Fitting a minibinder to a bacterial thioesterase

How can a small protein hold on to a surface that mixes exposed backbone, oily side chains and charges of both signs? This site on a bacterial YbgC/FadM family acyl-CoA thioesterase presents a strand edge with hydrogen-bonding groups to satisfy, flanked by helices and loops.

The target sequence: MLAYCWPVRVYYEDTDHGGVVYYANYLKFMERCRTEFLRARGFEQNQLIEQHDLIFAVRRVEVDYLTFATFNEQLLVTALVKQASKVRMLFEQKIYRISHAAAYLSGGFVDTEAVEAEAPLLCQAKISVVSLSASRFRPQRMPNIFFEELMCEC

The starting 66-residue binder: HKRISVDFGDGILFLDGGENPDIIERALEFLKEYLRENEDKLPENVKRFLKELIRMKEEKVRRADQ

Predicted complex (target, then binder):
């Protein structure tokens, strides 16, 4: 199964005094991966706001925290669209601890089975995202061309 | 092993890459009101998680004001 991935280095600012990542900061890493997924599909979020009056907001979060990440670790965040309509996306997202030698350091699509064979899973999540009007903060259908590109499995 | 599950309903939690100060401020207001209105119903781990999100967004707002 191919999922979009994005590498993240844990910096001191992401951690508590003991060098352990705050739970909320895992959502920050997941958000960055979703942003880069959209960028890779040709959609800059600032342009979506300005040109289409469109933003994405999280409606529902389900996260299992299996083990923690610490300062200076290299993480790999994945994003896979499990379901989509013109107003909703359901993401499955996972975070792995990887070594510096991993082929994943530039981002892009990866085989999640290959990642799981060599890297421990730190957390996994289901993230429900809705499309909204940026000016009104009300549900708004995403444009057809965006939805068609989102569903393309290149 | 710890699980967090939150459904904001018609509320908005903006996590996706935005640096727009008005959007960040609105997400912060939503989170604070959601926590206040649901404090008696939410598990302690969810309340702690929401407080962490609030702190993270407050830091973004403070940096934007500088």
């Amino acid at each position: 199964m191919l999922a979009y991935c994005w590498p993240v280095r844990v910096y001191y600012e992401d951690t508590d005094h003991g060098g352990v990542v705050y739970y909320a900061n895992y959502l920050k890493f997941m958000e960055r991966c979703r942003t880069e997924f959209l960028r890779a599909r040709g959609f800059e979020q600032n342009q979506l706001i300005e040109q289409h009056d469109l933003i994405f907001a999280v409606r529902r979060v389900e996260v299992d925290y299996l083990t923690f990440a610490t300062f200076n670790e290299q993480l790999l965040v994945t994003a896979l669209v499990k379901q989509a309509s013109k107003v909703r996306m359901l993401f499955e997202q996972k975070i792995y601890r990887i070594s510096h030698a991993a082929a994943y350091l530039s981002g892009g699509f990866v085989d999640t089975e290959a990642v799981e064979a060599e890297a421990p899973l730190l957390c996994q999540a289901k993230i429900s995202v809705v499309s909204l009007s940026a000016s009104r903060f009300r549900p708004q259908r995403m444009p057809n061309i965006f939805f068609e590109e989102l569903m393309c499995e290149c | 092993h710890k699980r967090i599950s939150v459904d904001f309903g018609d509320g908005i939690l903006f996590l996706d890459g935005g640096e727009n100060p008005d959007i960040i401020e609105r997400a912060l207001e939503f989170l604070k009101e959601y926590l206040r209105e649901n404090e008696d119903k939410l598990p302690e781990n969810v309340k702690r998680f929401l407080k962490e999100l609030i702190r993270m967004k407050e830091e973004k707002v403070r940096r934007a004001d500088q």

All structures and binding outcomes here come from computer prediction, not measurement. Each step makes one replacement in the baseline, the best design so far.

What does Asp7→Tyr do in the binder's first strand? The design ranks worse. Asp7 packs against target Arg60 and forms a salt bridge with it, whereas the tyrosine cannot be placed reliably. Losing the charge pair is a plausible cause.

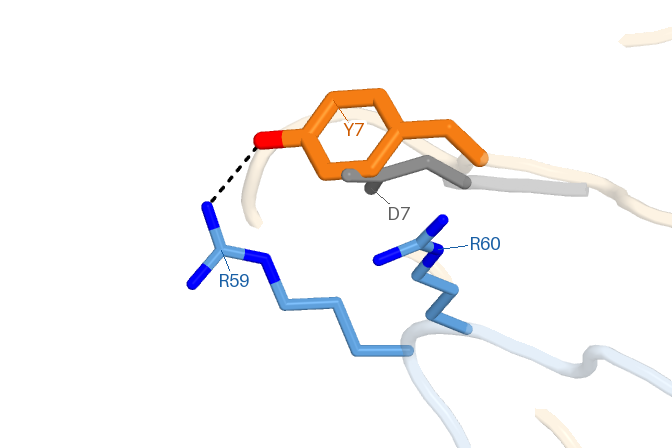
Asp7→Tyr near target Arg59 and Arg60, with the old side chain gray, the new one orange and target residues blue. These views use one predicted model apiece and draw its polar contacts as dashes; the description keeps to bonds found in a majority of the models.

How does His1→Gln fare at the tip of the binder? The ranking hardly moves. Histidine rests on target Leu66, while glutamine only grazes target Tyr65. This terminal contact seems dispensable, but with nothing gained, histidine stays.

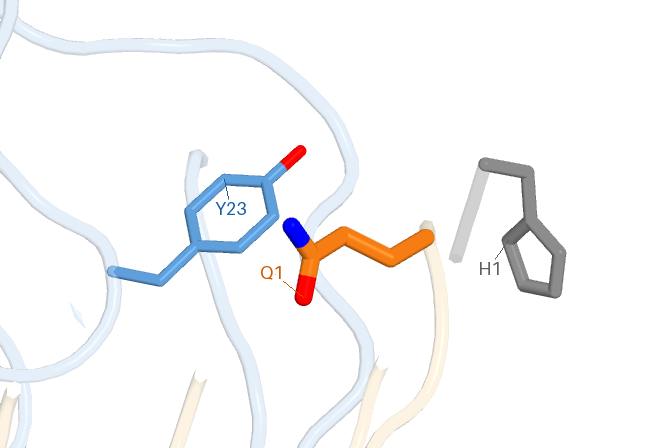
His1→Gln near target Tyr23, with the old binder laid onto the new pose.

What about Glu52→Met in the binder's second helix? It underperforms in silico. Glutamate lies against target Tyr22 and hydrogen-bonds to the backbone of target Tyr23 and Ala24. Methionine, whose position is uncertain, has no carboxylate to accept those bonds, which may explain the loss.

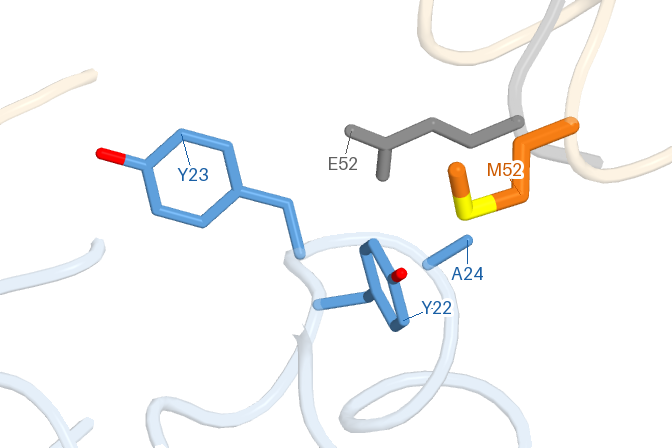
Glu52→Met beside target Tyr22, Tyr23 and Ala24.

One helical turn away, what follows from Phe49→Leu? The modelled interaction gets stronger, and this becomes the baseline. Both side chains pack against target Tyr23, Ala24 and Leu27, but the smaller leucine may let the binder settle more comfortably. Elsewhere, binder Ile4 reaches target Tyr23, and binder Leu15 leaves target Glu31 and Val58.

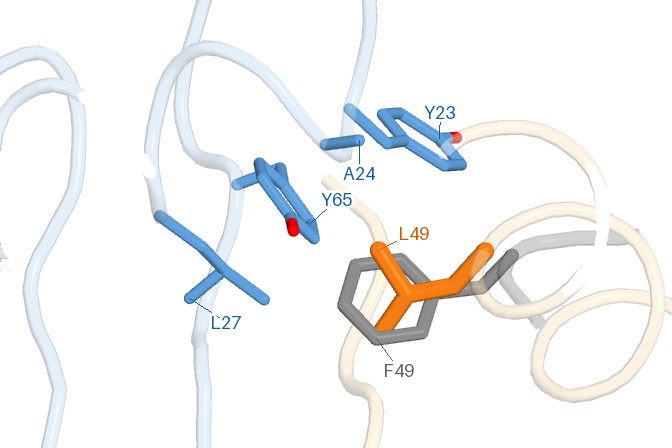
Phe49→Leu among target Tyr23, Ala24, Leu27 and Tyr65.

What happens with Leu49→Ala? The predicted effect is strongly negative. Leucine's packing on target Tyr23, Ala24 and Leu27 gives way to a pose too uncertain to read. The series suggests a best size: a methyl group is too little, and a ring is more than needed.

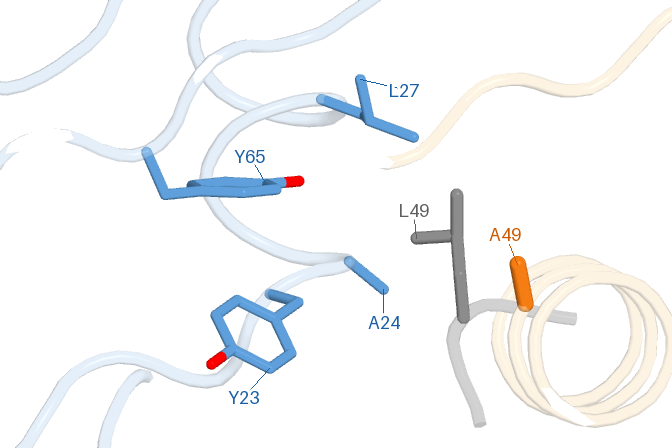
Leu49→Ala among target Tyr23, Ala24, Leu27 and Tyr65.

How does the binder's second strand respond to Leu15→Phe? It is a draw in silico, so leucine remains. In the baseline, Leu15 lies on target Ile55, Ala57 and Phe137, and phenylalanine covers the same residues. This nonpolar patch apparently accepts either shape.

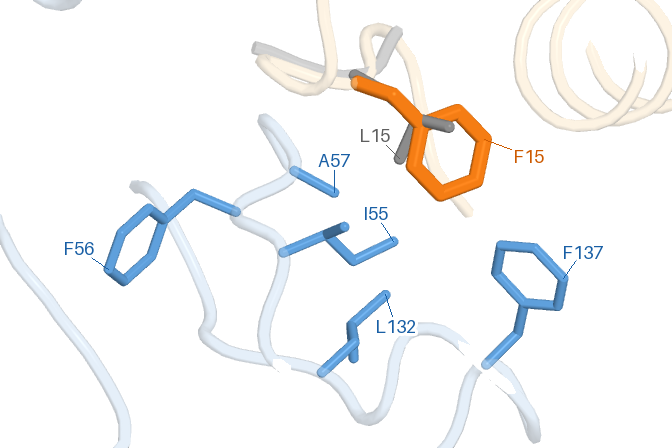
Leu15→Phe near target Ile55, Phe56, Ala57, Leu132 and Phe137.

And Leu15→Lys? This version ranks worse. Lysine keeps the contact with target Ile55 but loses Ala57 and Phe137. A charged tip probably suits this oily patch less well than either hydrophobic side chain.

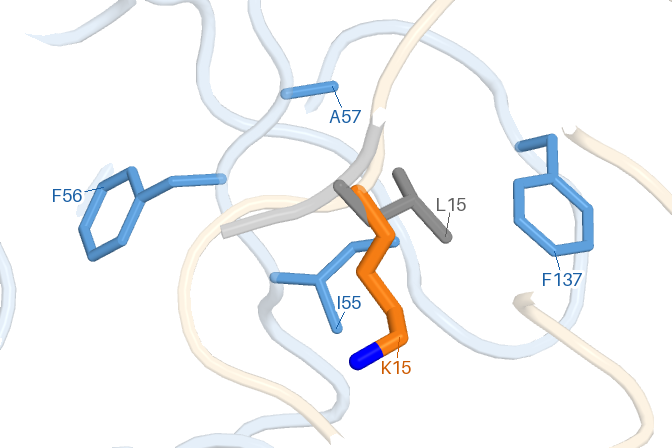
Lys replacing Leu15 near target Ile55, Phe56, Ala57 and Phe137.

Back on the second helix, what does Glu52→Arg bring? The modelled interaction gets weaker. Arginine forms a salt bridge with the target's Asp16 and packs on its Tyr22 and Ala24, but glutamate's hydrogen bonds to the target backbone disappear. As with methionine, the missing acceptor is the likely problem, and a new salt bridge does not make up for it.

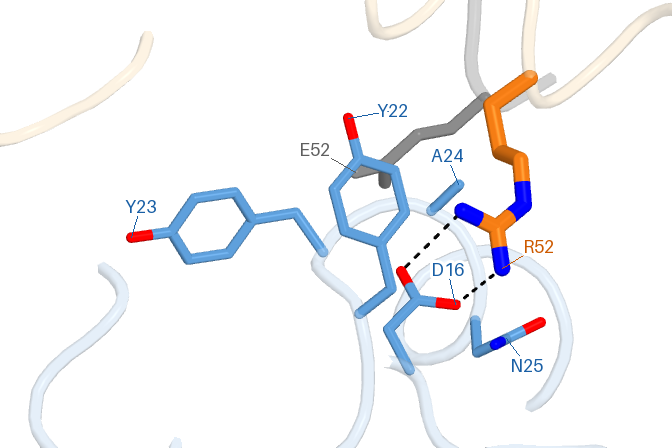
Glu52→Arg near target Asp16, Tyr22, Tyr23, Ala24 and Asn25.

What comes of Arg48→Pro in the same helix? The predicted effect is negative. Arginine leans on target Tyr23, while proline makes no lasting contact. Proline also lacks the backbone NH that a helix uses for hydrogen bonding, so it may disturb the segment carrying binder Leu49 and Glu52.

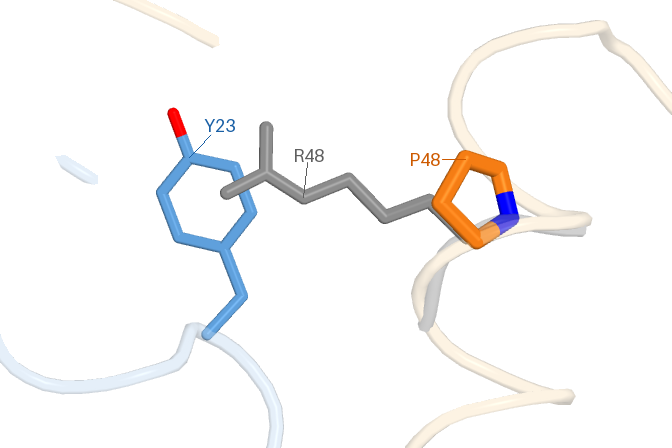
Arg48→Pro beside target Tyr23.

How does Arg48→Glu compare? It ranks level with the baseline and is not kept. Glutamate also loses touch with target Tyr23, so that contact appears to matter little. This points to the backbone as the source of proline's penalty.

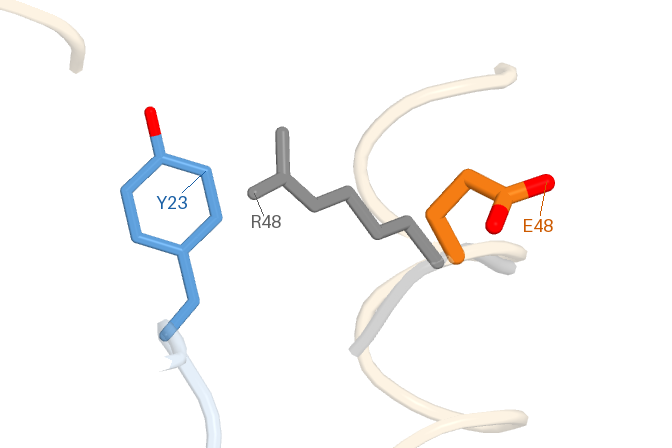
Arg48→Glu beside target Tyr23.

What does the first strand make of Arg3→Lys? The predicted effect is negligible, and arginine stays. It forms salt bridges with target Glu62 and Asp64, whereas lysine merely brushes target Val63 and Asp64. Those bridges may add little, as is common when water competes for the charges.

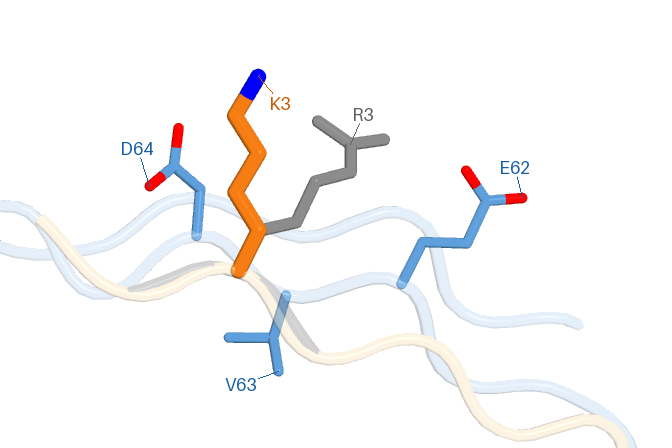
Arg3→Lys near target Glu62, Val63 and Asp64.

Next door, what is the result of Lys2→Thr? It outperforms the baseline in silico and is carried forward. Threonine keeps lysine's backbone pairing with target Tyr65 and its packing on target Tyr23, and adds a hydrogen bond to Tyr23. That bond, along with threonine's liking for strands, could account for the gain.

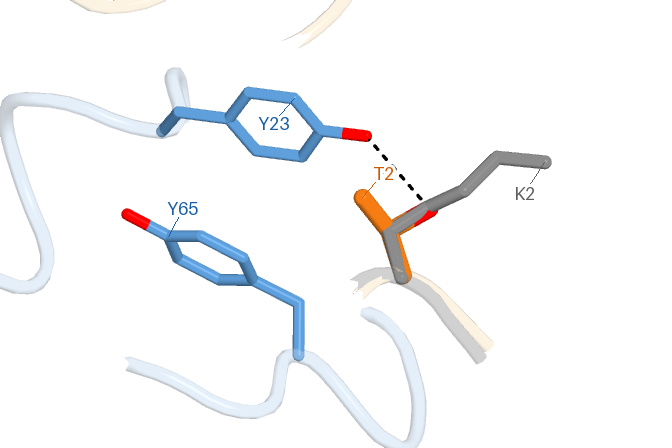
Lys2→Thr beside target Tyr23 and Tyr65.

What does Phe8→Val do in the loop between the binder's strands? The modelled interaction gets much stronger, giving a new baseline. Both residues pair with the backbone of target Arg59 and pack against it, so the local contacts do not explain the difference. Nearby, however, binder Val6 and Leu13 now pack on target Val61, and a backbone hydrogen bond to target Arg59 appears at binder Asp10 as one from Gly9 is lost. The compact valine may let the hairpin seat more closely.

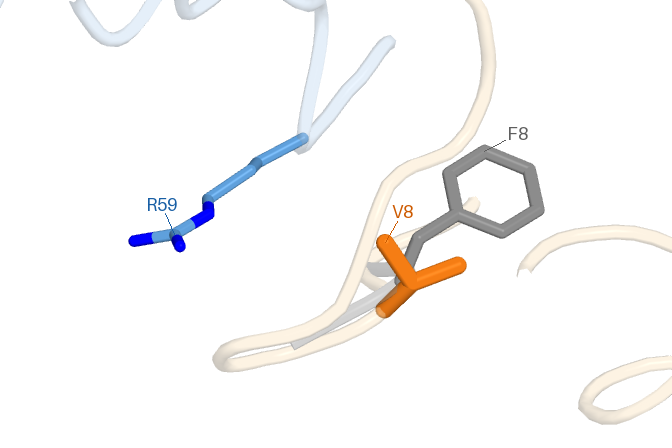
Phe8→Val beside target Arg59.

Where does Ser5→Thr, in the first strand, leave the design? Its rank is essentially unchanged, so serine stays. Either residue only skims target Arg60, Val61 and Glu62, leaving the extra methyl group little to work with.

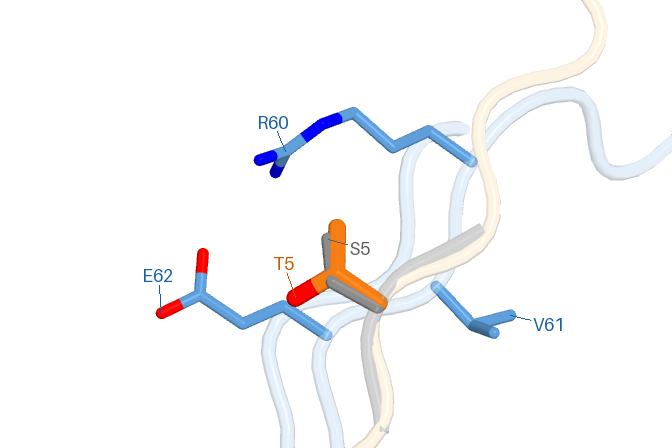
Ser5→Thr near target Arg60, Val61 and Glu62.

What is the effect of Phe14→Ile in the second strand? The design ranks far worse. Isoleucine preserves the backbone pairing with target Val58 but loses phenylalanine's packing against it. Binder Val6 also leaves target Val61, and binder Asp10 and Gly11 lose their hydrogen bonds to target Arg59. The ring seems to help seat the whole hairpin.

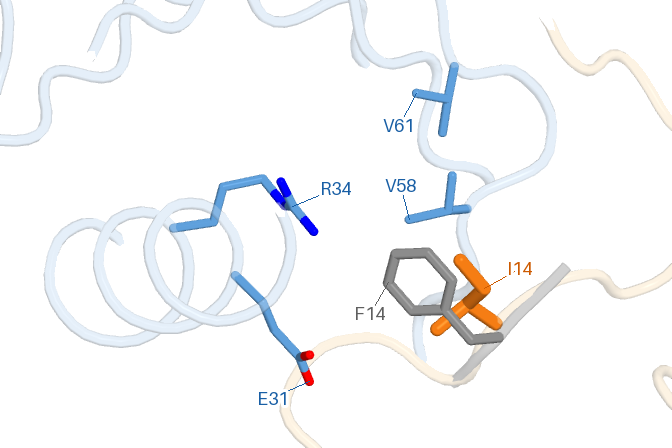
Phe14→Ile near target Glu31, Arg34, Val58 and Val61.

What about Arg3→His? It performs about as well as the baseline in silico and is not adopted. Histidine trades the salt bridges for packing on target Glu62 and a hydrogen bond to target Asp64. Together with lysine, it suggests that several polar side chains will serve here.

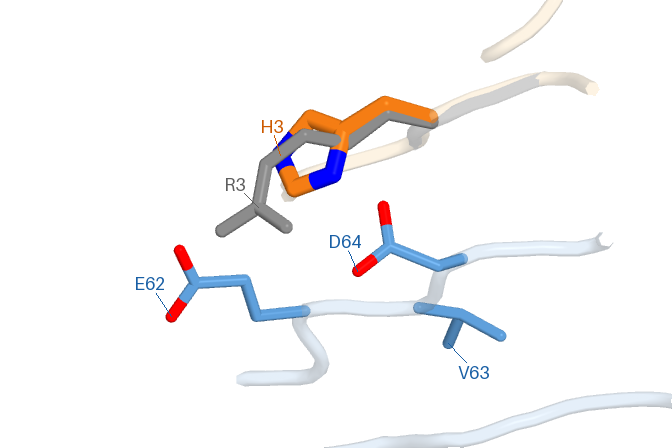
Arg3→His near target Glu62, Val63 and Asp64.

How does Val8→Asp turn out? The modelled interaction gets much weaker. An acid beside target Arg59 might look attractive, yet no salt bridge forms, and aspartate keeps the backbone pairing while losing valine's packing. Binder Thr2 also loses its contacts with target Tyr23, and binder Val6 lifts off target Val61. The position appears to prefer a compact nonpolar group.

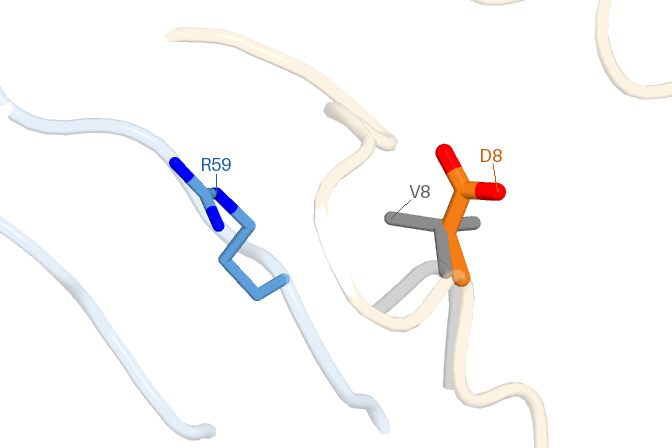
Val8→Asp beside target Arg59.

The best design overall combines Phe49→Leu, Lys2→Thr and Phe8→Val. It ranks far better than the start, and its interface is predicted with confidence.

Its sequence: HTRISVDVGDGILFLDGGENPDIIERALEFLKEYLRENEDKLPENVKRLLKELIRMKEEKVRRADQ

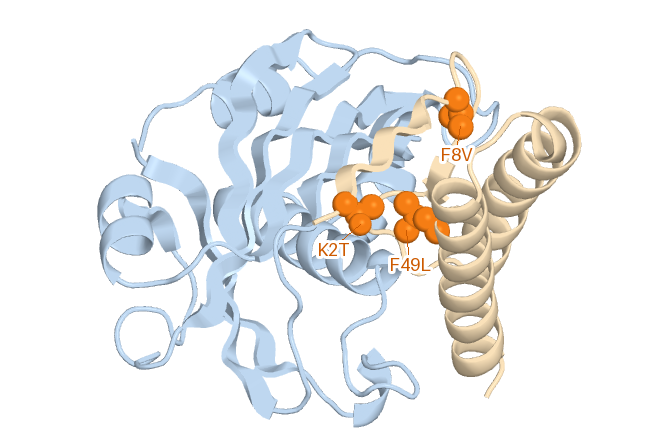
The whole final complex, with the target pale blue, the binder pale orange and the side chains that differ from the start as orange spheres.

So what does this target want from a binder? The predictions favor a hairpin whose backbone pairs with the target strand from Phe56 to Tyr65. Along it, they favor threonine at binder position 2 to hydrogen-bond with target Tyr23, aspartate at 7 beside target Arg60, valine at 8 against target Arg59, phenylalanine at 14 over target Val58, and leucine or phenylalanine at 15 near target Ile55. On the binder's second helix, they favor leucine at 49 against target Tyr23, Ala24 and Leu27, and glutamate at 52 to accept hydrogen bonds from the target backbone. Binder Ile12, Ile23, Ala27 and Phe30 also pack around target Phe137, though their importance is untested.

Binder positions 1, 3, 5 and 48 tolerate the polar alternatives tried. The predictions argue against tyrosine at 7, a bulky ring or an acid at 8, isoleucine at 14, lysine at 15, proline at 48, a side chain as small as alanine at 49, and giving up the carboxylate at 52.